Sequence changes in a nanobody against a bacterial TIGR02453 family protein

The target is a bacterial TIGR02453 family protein: MTEDKAIFSRETFRFFRDLEKNNRKEWMHENRDRYEAHIVAPFRRLLEALTPAVKKLNPAFDTGGRTGQNFSRINRDIRFAKDKSPYRAQMYLTLSEAAPKKLEAGQLYVGVSPDAVTAGFRIYGERRKGPLAEITRPRAVANVSWLDAQARSLGRNYESYWHATEKGEWVKHEGWPVDGKDWERLQAWIVRRKMKPAEAAKPQFVKEVETTFNDLMPLWRMTSGKDWNP

The starting nanobody, numbered sequentially along its chain, is: EVQLLESGGGLVQPGGSLRLSCAASGFTFSNSAMSWVRQAPGKGPEWVSGISGPDGTPYYADSVKGRFTISRDNSKNTLYLQMNSLRAEDTAVYYCAKHEYDEDLNDTRTYRGQGTLVTVSS

All structures and effects of sequence changes described here are computed predictions, not measurements.

The first variant has aspartate in place of Pro54, a CDR2 residue with no consistent target contact. In the prediction it looks like a wash, and the starting design remains the current lead. The aspartate only grazes the target's Lys82, probably too lightly for their opposite charges to matter.

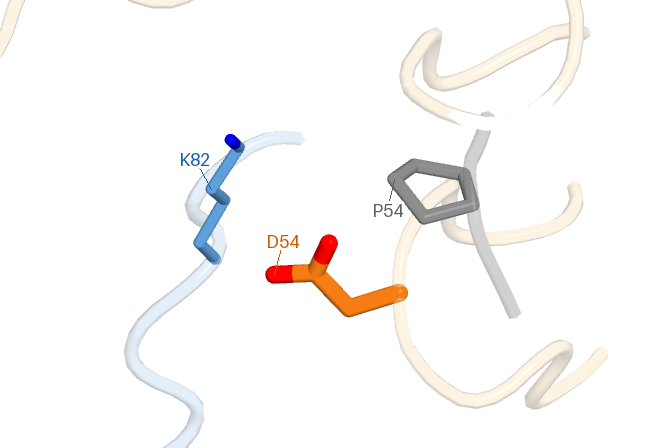
Aspartate in place of Pro54 near target Lys82, with the old side chain gray, the new one orange and the target residue blue. These views use one predicted model apiece and draw its polar contacts as dashes; the discussion ignores those that don't recur across predictions.

Glutamine in place of Glu100 alters a CDR3 residue that brushes the target's Thr165, Gly168 and Trp170. Predicted affinity stays about level with the current lead, and the change is not kept. Glutamine rests against Trp170, and losing the charge seems to matter little in this setting.

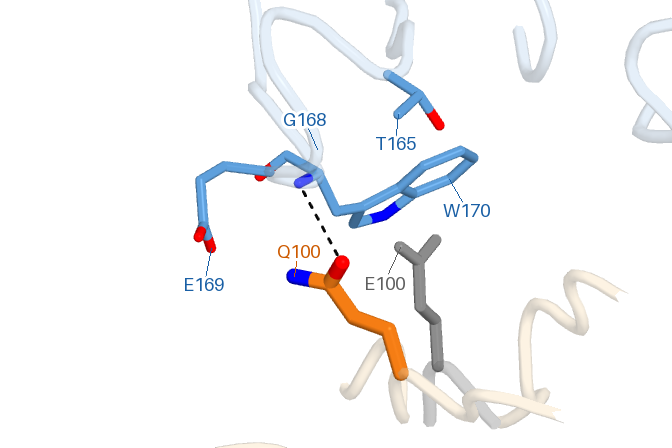
Glutamine in place of Glu100, with target Thr165, Gly168, Glu169 and Trp170.

Isoleucine in place of Arg109 changes a CDR3 side chain that lies against the target's Trp170. This variant is predicted to bind far more tightly than the current lead, and succeeds it. Isoleucine touches both Tyr124 and Trp170 of the target, aromatic rings that plausibly suit a compact hydrocarbon better than a long, charged chain. The binder's Asp102 also gains a hydrogen bond to target His163, and its Leu105 meets target Ile190.

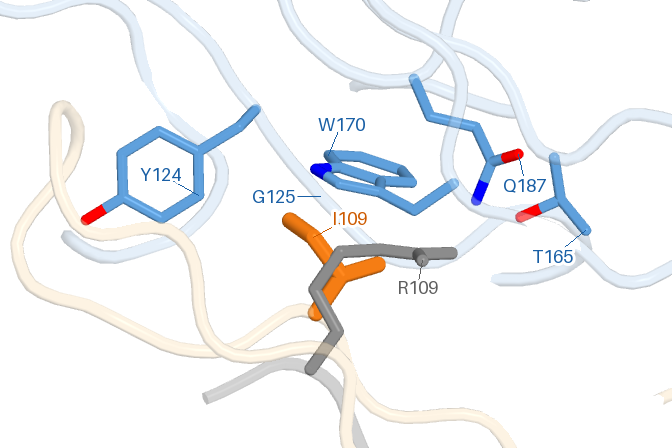
Isoleucine in place of Arg109, with target residues including Tyr124 and Trp170.

Leucine in place of Asp107, also in CDR3, removes a residue that leans on and hydrogen-bonds to the target's Tyr124. The modelled result looks like a large step backward. The nanobody docks differently, with leucine against target Trp170, suggesting that the aspartate helps to position the loop.

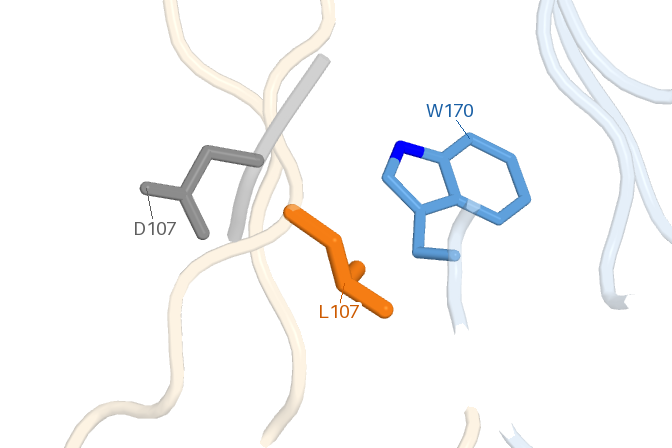
Leucine in place of Asp107 near target Trp170, with the old binder laid onto the new pose.

Next comes isoleucine in place of Asp102, which hydrogen-bonds from CDR3 to the target's His163 and Trp170. Computed affinity sinks below that of the current lead. Isoleucine settles against target Tyr124 and Trp170, but this nonpolar contact apparently cannot repay the lost hydrogen bonds. The binder's Asp104 also loses a salt bridge to target Lys172.

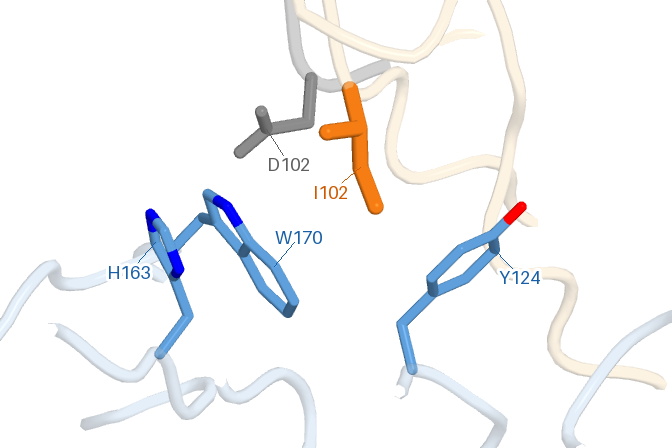
Isoleucine in place of Asp102, with target Tyr124, His163 and Trp170.

Aspartate in place of Asn106 adds charge to a CDR3 position that hydrogen-bonds to the target's Arg88 and touches its Tyr92. Against the current lead, the variant is expected to bind more weakly. Yet the aspartate forms a salt bridge with Arg88 and a hydrogen bond to target Gln90, so the contacts do not explain the decline.

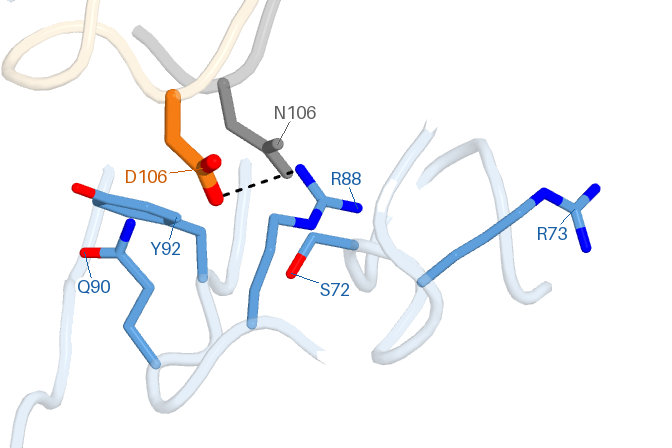
Aspartate in place of Asn106, with target residues including Arg88, Gln90 and Tyr92.

Tyrosine in place of the binder's Glu103 replaces a CDR3 residue that forms a salt bridge with the target's Arg76. The prediction looks like a step backward. The new residue contacts target Gln90, while the binder's Tyr101 leaves target Phe80 and Ala81. Losing both the charge pair and this neighboring packing is a likely cause.

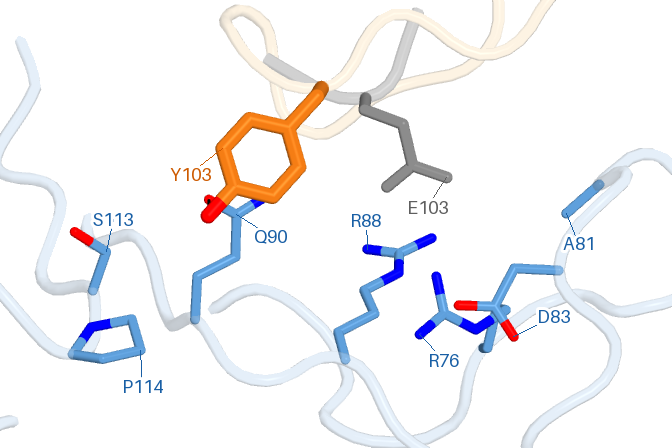
Tyrosine in place of Glu103, with target residues including Arg76, Ala81 and Gln90.

The next variant pairs proline in place of Ala33, which touches the target's Phe80 from CDR1, with leucine in place of Asp107, the partner of target Tyr124. Predicted affinity falls far below the current lead's. No reliable docked arrangement emerges, so contacts cannot be read. Leucine alone was already very costly, and the result says little about proline.

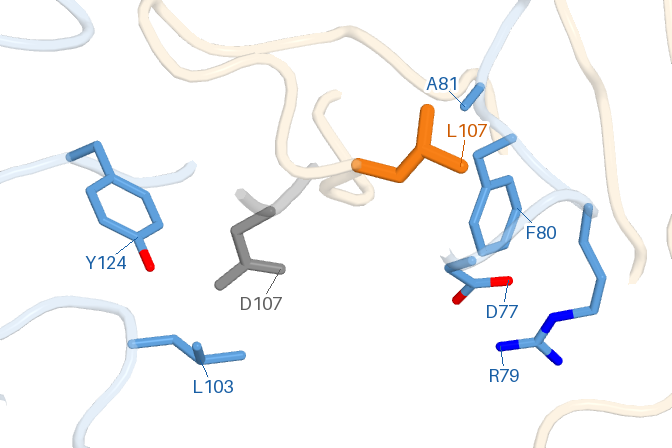
Leucine in place of Asp107, with the variant laid onto the earlier design's pose near target Asp77, Phe80 and Tyr124.

Glutamine in place of Glu100, which now rests on the target's Trp170, is then combined with leucine in place of Asp107, beside target Tyr124. The variant is predicted to bind far more weakly than the current lead. Its placement is again uncertain, and the leucine could account for the loss by itself.

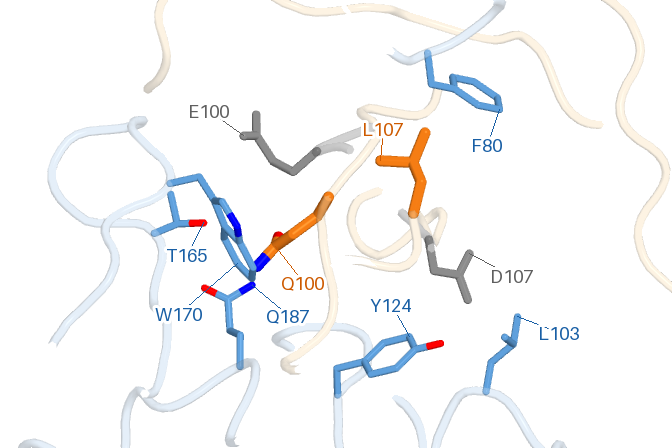
Glutamine in place of Glu100 and leucine in place of Asp107, with the variant laid onto the earlier design's pose near target Tyr124 and Trp170.

Isoleucine in place of Asp102 and leucine in place of Asp107 together replace the hydrogen-bond partners of the target's His163, Trp170 and Tyr124. As modelled, this looks like a setback. Isoleucine touches His163 and leucine touches target Arg122 and Tyr124, while the binder's Ala33 and Tyr101 both leave target Phe80. Hydrocarbon again seems a poor substitute for these aspartates, although it is unclear why the pair costs less than leucine alone.

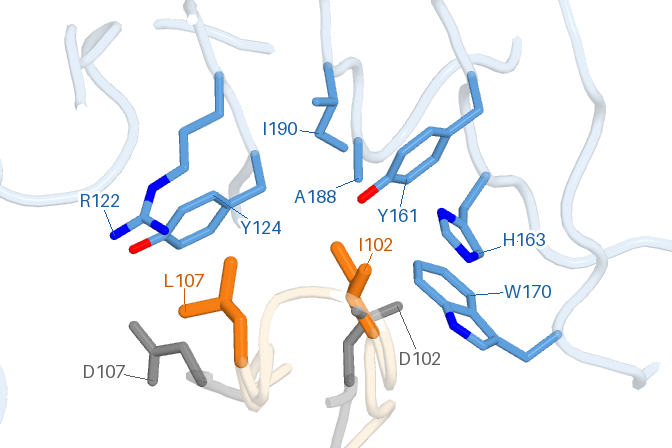
Isoleucine in place of Asp102 and leucine in place of Asp107, with target residues including Arg122, Tyr124 and His163.

Another variant joins isoleucine in place of Asp102, bonded to the target's His163 and Trp170, with aspartate in place of Asn106, bonded to its Arg88. Expected affinity drops below the current lead's. Isoleucine meets target Tyr124 and Trp170, and aspartate forms a salt bridge with Arg88. Each change was unfavorable alone, and neither appears to rescue the other.

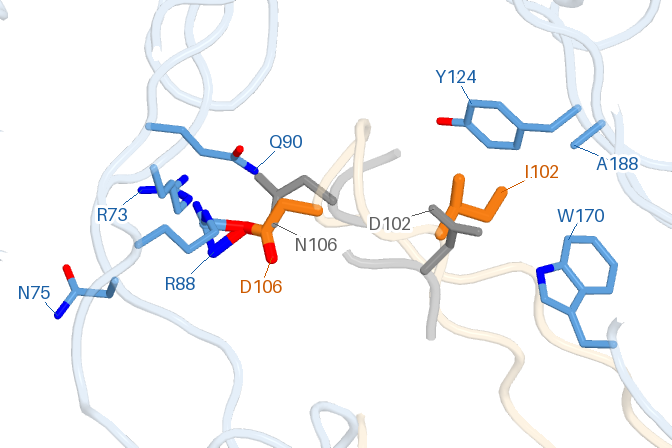
Isoleucine in place of Asp102 and aspartate in place of Asn106, with target residues including Arg88, Tyr124 and Trp170.

Phenylalanine in place of Asp107, the partner of target Tyr124, comes with lysine in place of Thr110, a CDR3 residue that skims target Glu126. Compared with the current lead, predicted binding is far weaker. The nanobody has no dependable placement. This fits a cost for nonpolar side chains at position 107, though the lysine's share cannot be separated.

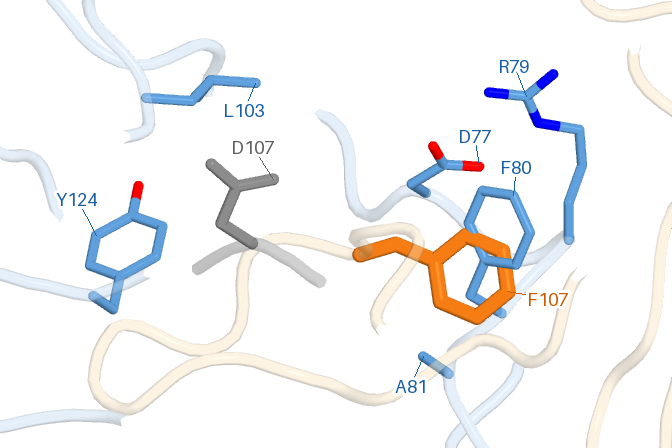
Phenylalanine in place of Asp107, with the variant laid onto the earlier design's pose near target Asp77, Phe80 and Tyr124.

Proline in place of Ala33, against the target's Phe80, is next paired with aspartate in place of Asn106, against its Arg88 and Tyr92. The prediction looks like an improvement, and both changes join Ile109 in the current lead. Proline keeps the Phe80 contact and aspartate forms a salt bridge with Arg88. Elsewhere in the binder, Asp104 gains a backbone hydrogen bond with target Arg122, Asp107 lies against Phe80 near the like-charged target Asp77, and Asp102 gives up its bonds to target His163 and Trp170. Since Asp106 alone was unfavorable, proline makes the difference in its presence, perhaps by stiffening the surface that meets Phe80. Whether proline would help alone is untested.

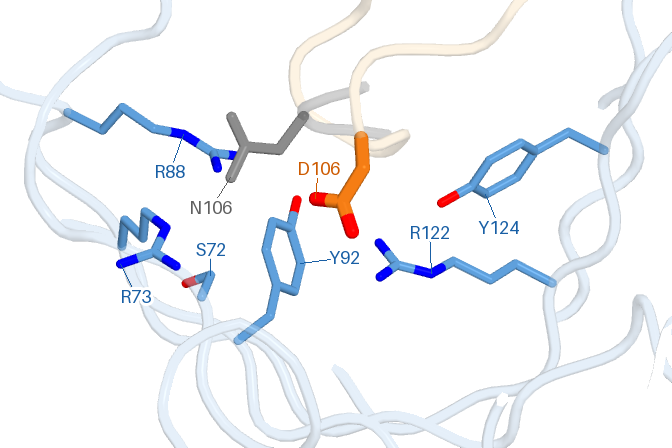
Aspartate in place of Asn106, with target residues including Arg88, Tyr92 and Arg122.

On this new background, glutamine in place of Glu100 again alters a residue lying on the target's Trp170. Computed affinity sinks far below the current lead's. Glutamine keeps that contact, but the binder's Asp104 loses its bond to target Arg122 and its Asp107 leaves target Phe80. The same change was neutral earlier, so the glutamate may matter specifically to the present arrangement of CDR3.

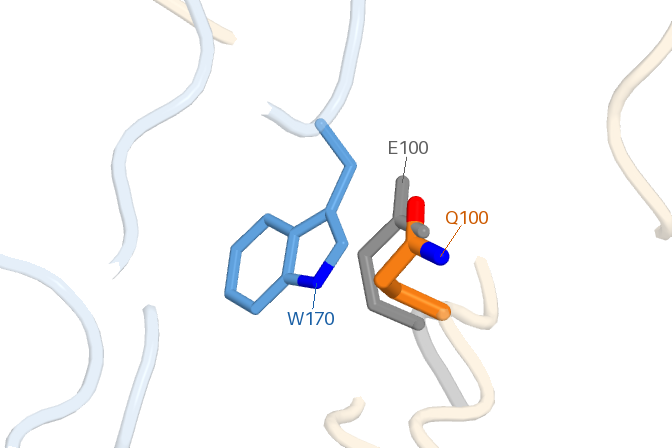
Glutamine in place of Glu100, with target Trp170.

Glutamine in place of Glu100, on the target's Trp170, is also combined with isoleucine in place of Asp102, which now only brushes target Tyr161 and His163. The variant is predicted to bind far more weakly than the current lead. Both new residues touch Trp170 and glutamine hydrogen-bonds to target Glu169, but the nanobody shifts and its Tyr101 leaves target Phe80. The glutamine may be enough to explain the loss.

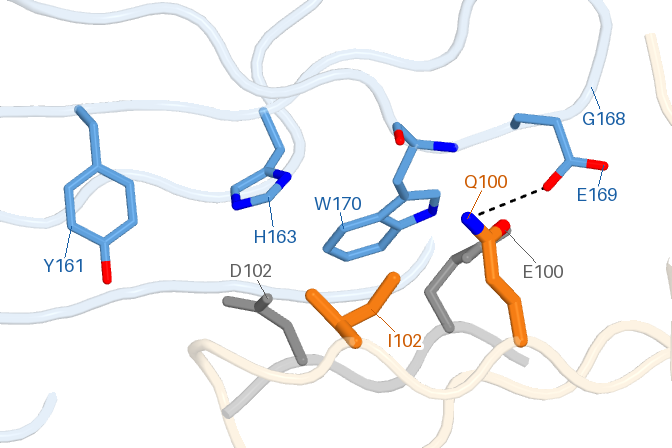
Glutamine in place of Glu100 and isoleucine in place of Asp102, with target residues including His163, Glu169 and Trp170.

The best design overall carries Pro33, Asp106 and Ile109. It is predicted to bind far better than the starting nanobody, with moderate confidence in the modelled interface. Its sequence is: EVQLLESGGGLVQPGGSLRLSCAASGFTFSNSPMSWVRQAPGKGPEWVSGISGPDGTPYYADSVKGRFTISRDNSKNTLYLQMNSLRAEDTAVYYCAKHEYDEDLDDTITYRGQGTLVTVSS

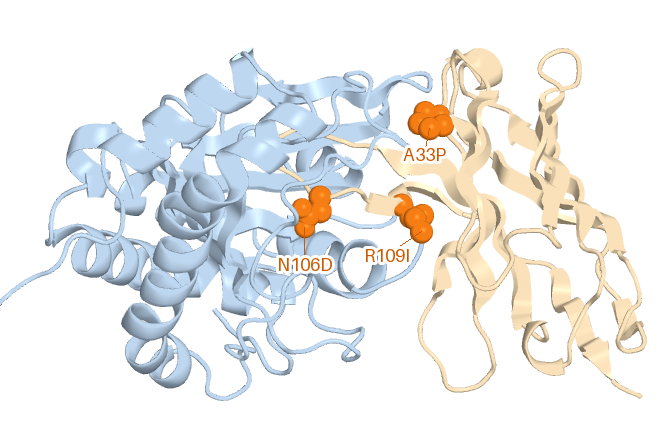
The final complex, with the target pale blue, the binder pale orange and the side chains that differ from the start as orange spheres.

The predictions favor an interface carried mainly by CDR3, with nonpolar and ring-shaped side chains covering the target's hydrophobic surfaces. The binder's Pro33, His99 and Tyr101 gather around target Phe80, and its Leu105 lies on target Tyr124 and Ile190. At binder position 109, compact isoleucine is strongly preferred to arginine, although its partner in the final complex is target Glu126 rather than the aromatic rings it first met. Acidic side chains meet the target's arginines, with binder Asp104 pairing with Arg192 and binder Asp106 with Arg88, though Asp106 is favored only alongside Pro33.

The predictions disfavor hydrophobic replacements for the binder's Asp102 and especially Asp107, tyrosine in place of its Glu103, and glutamine in place of its Glu100 once Pro33 and Asp106 are present. They favor keeping this loop acidic and judging each change in its current background, since an added contact does not by itself make a better design.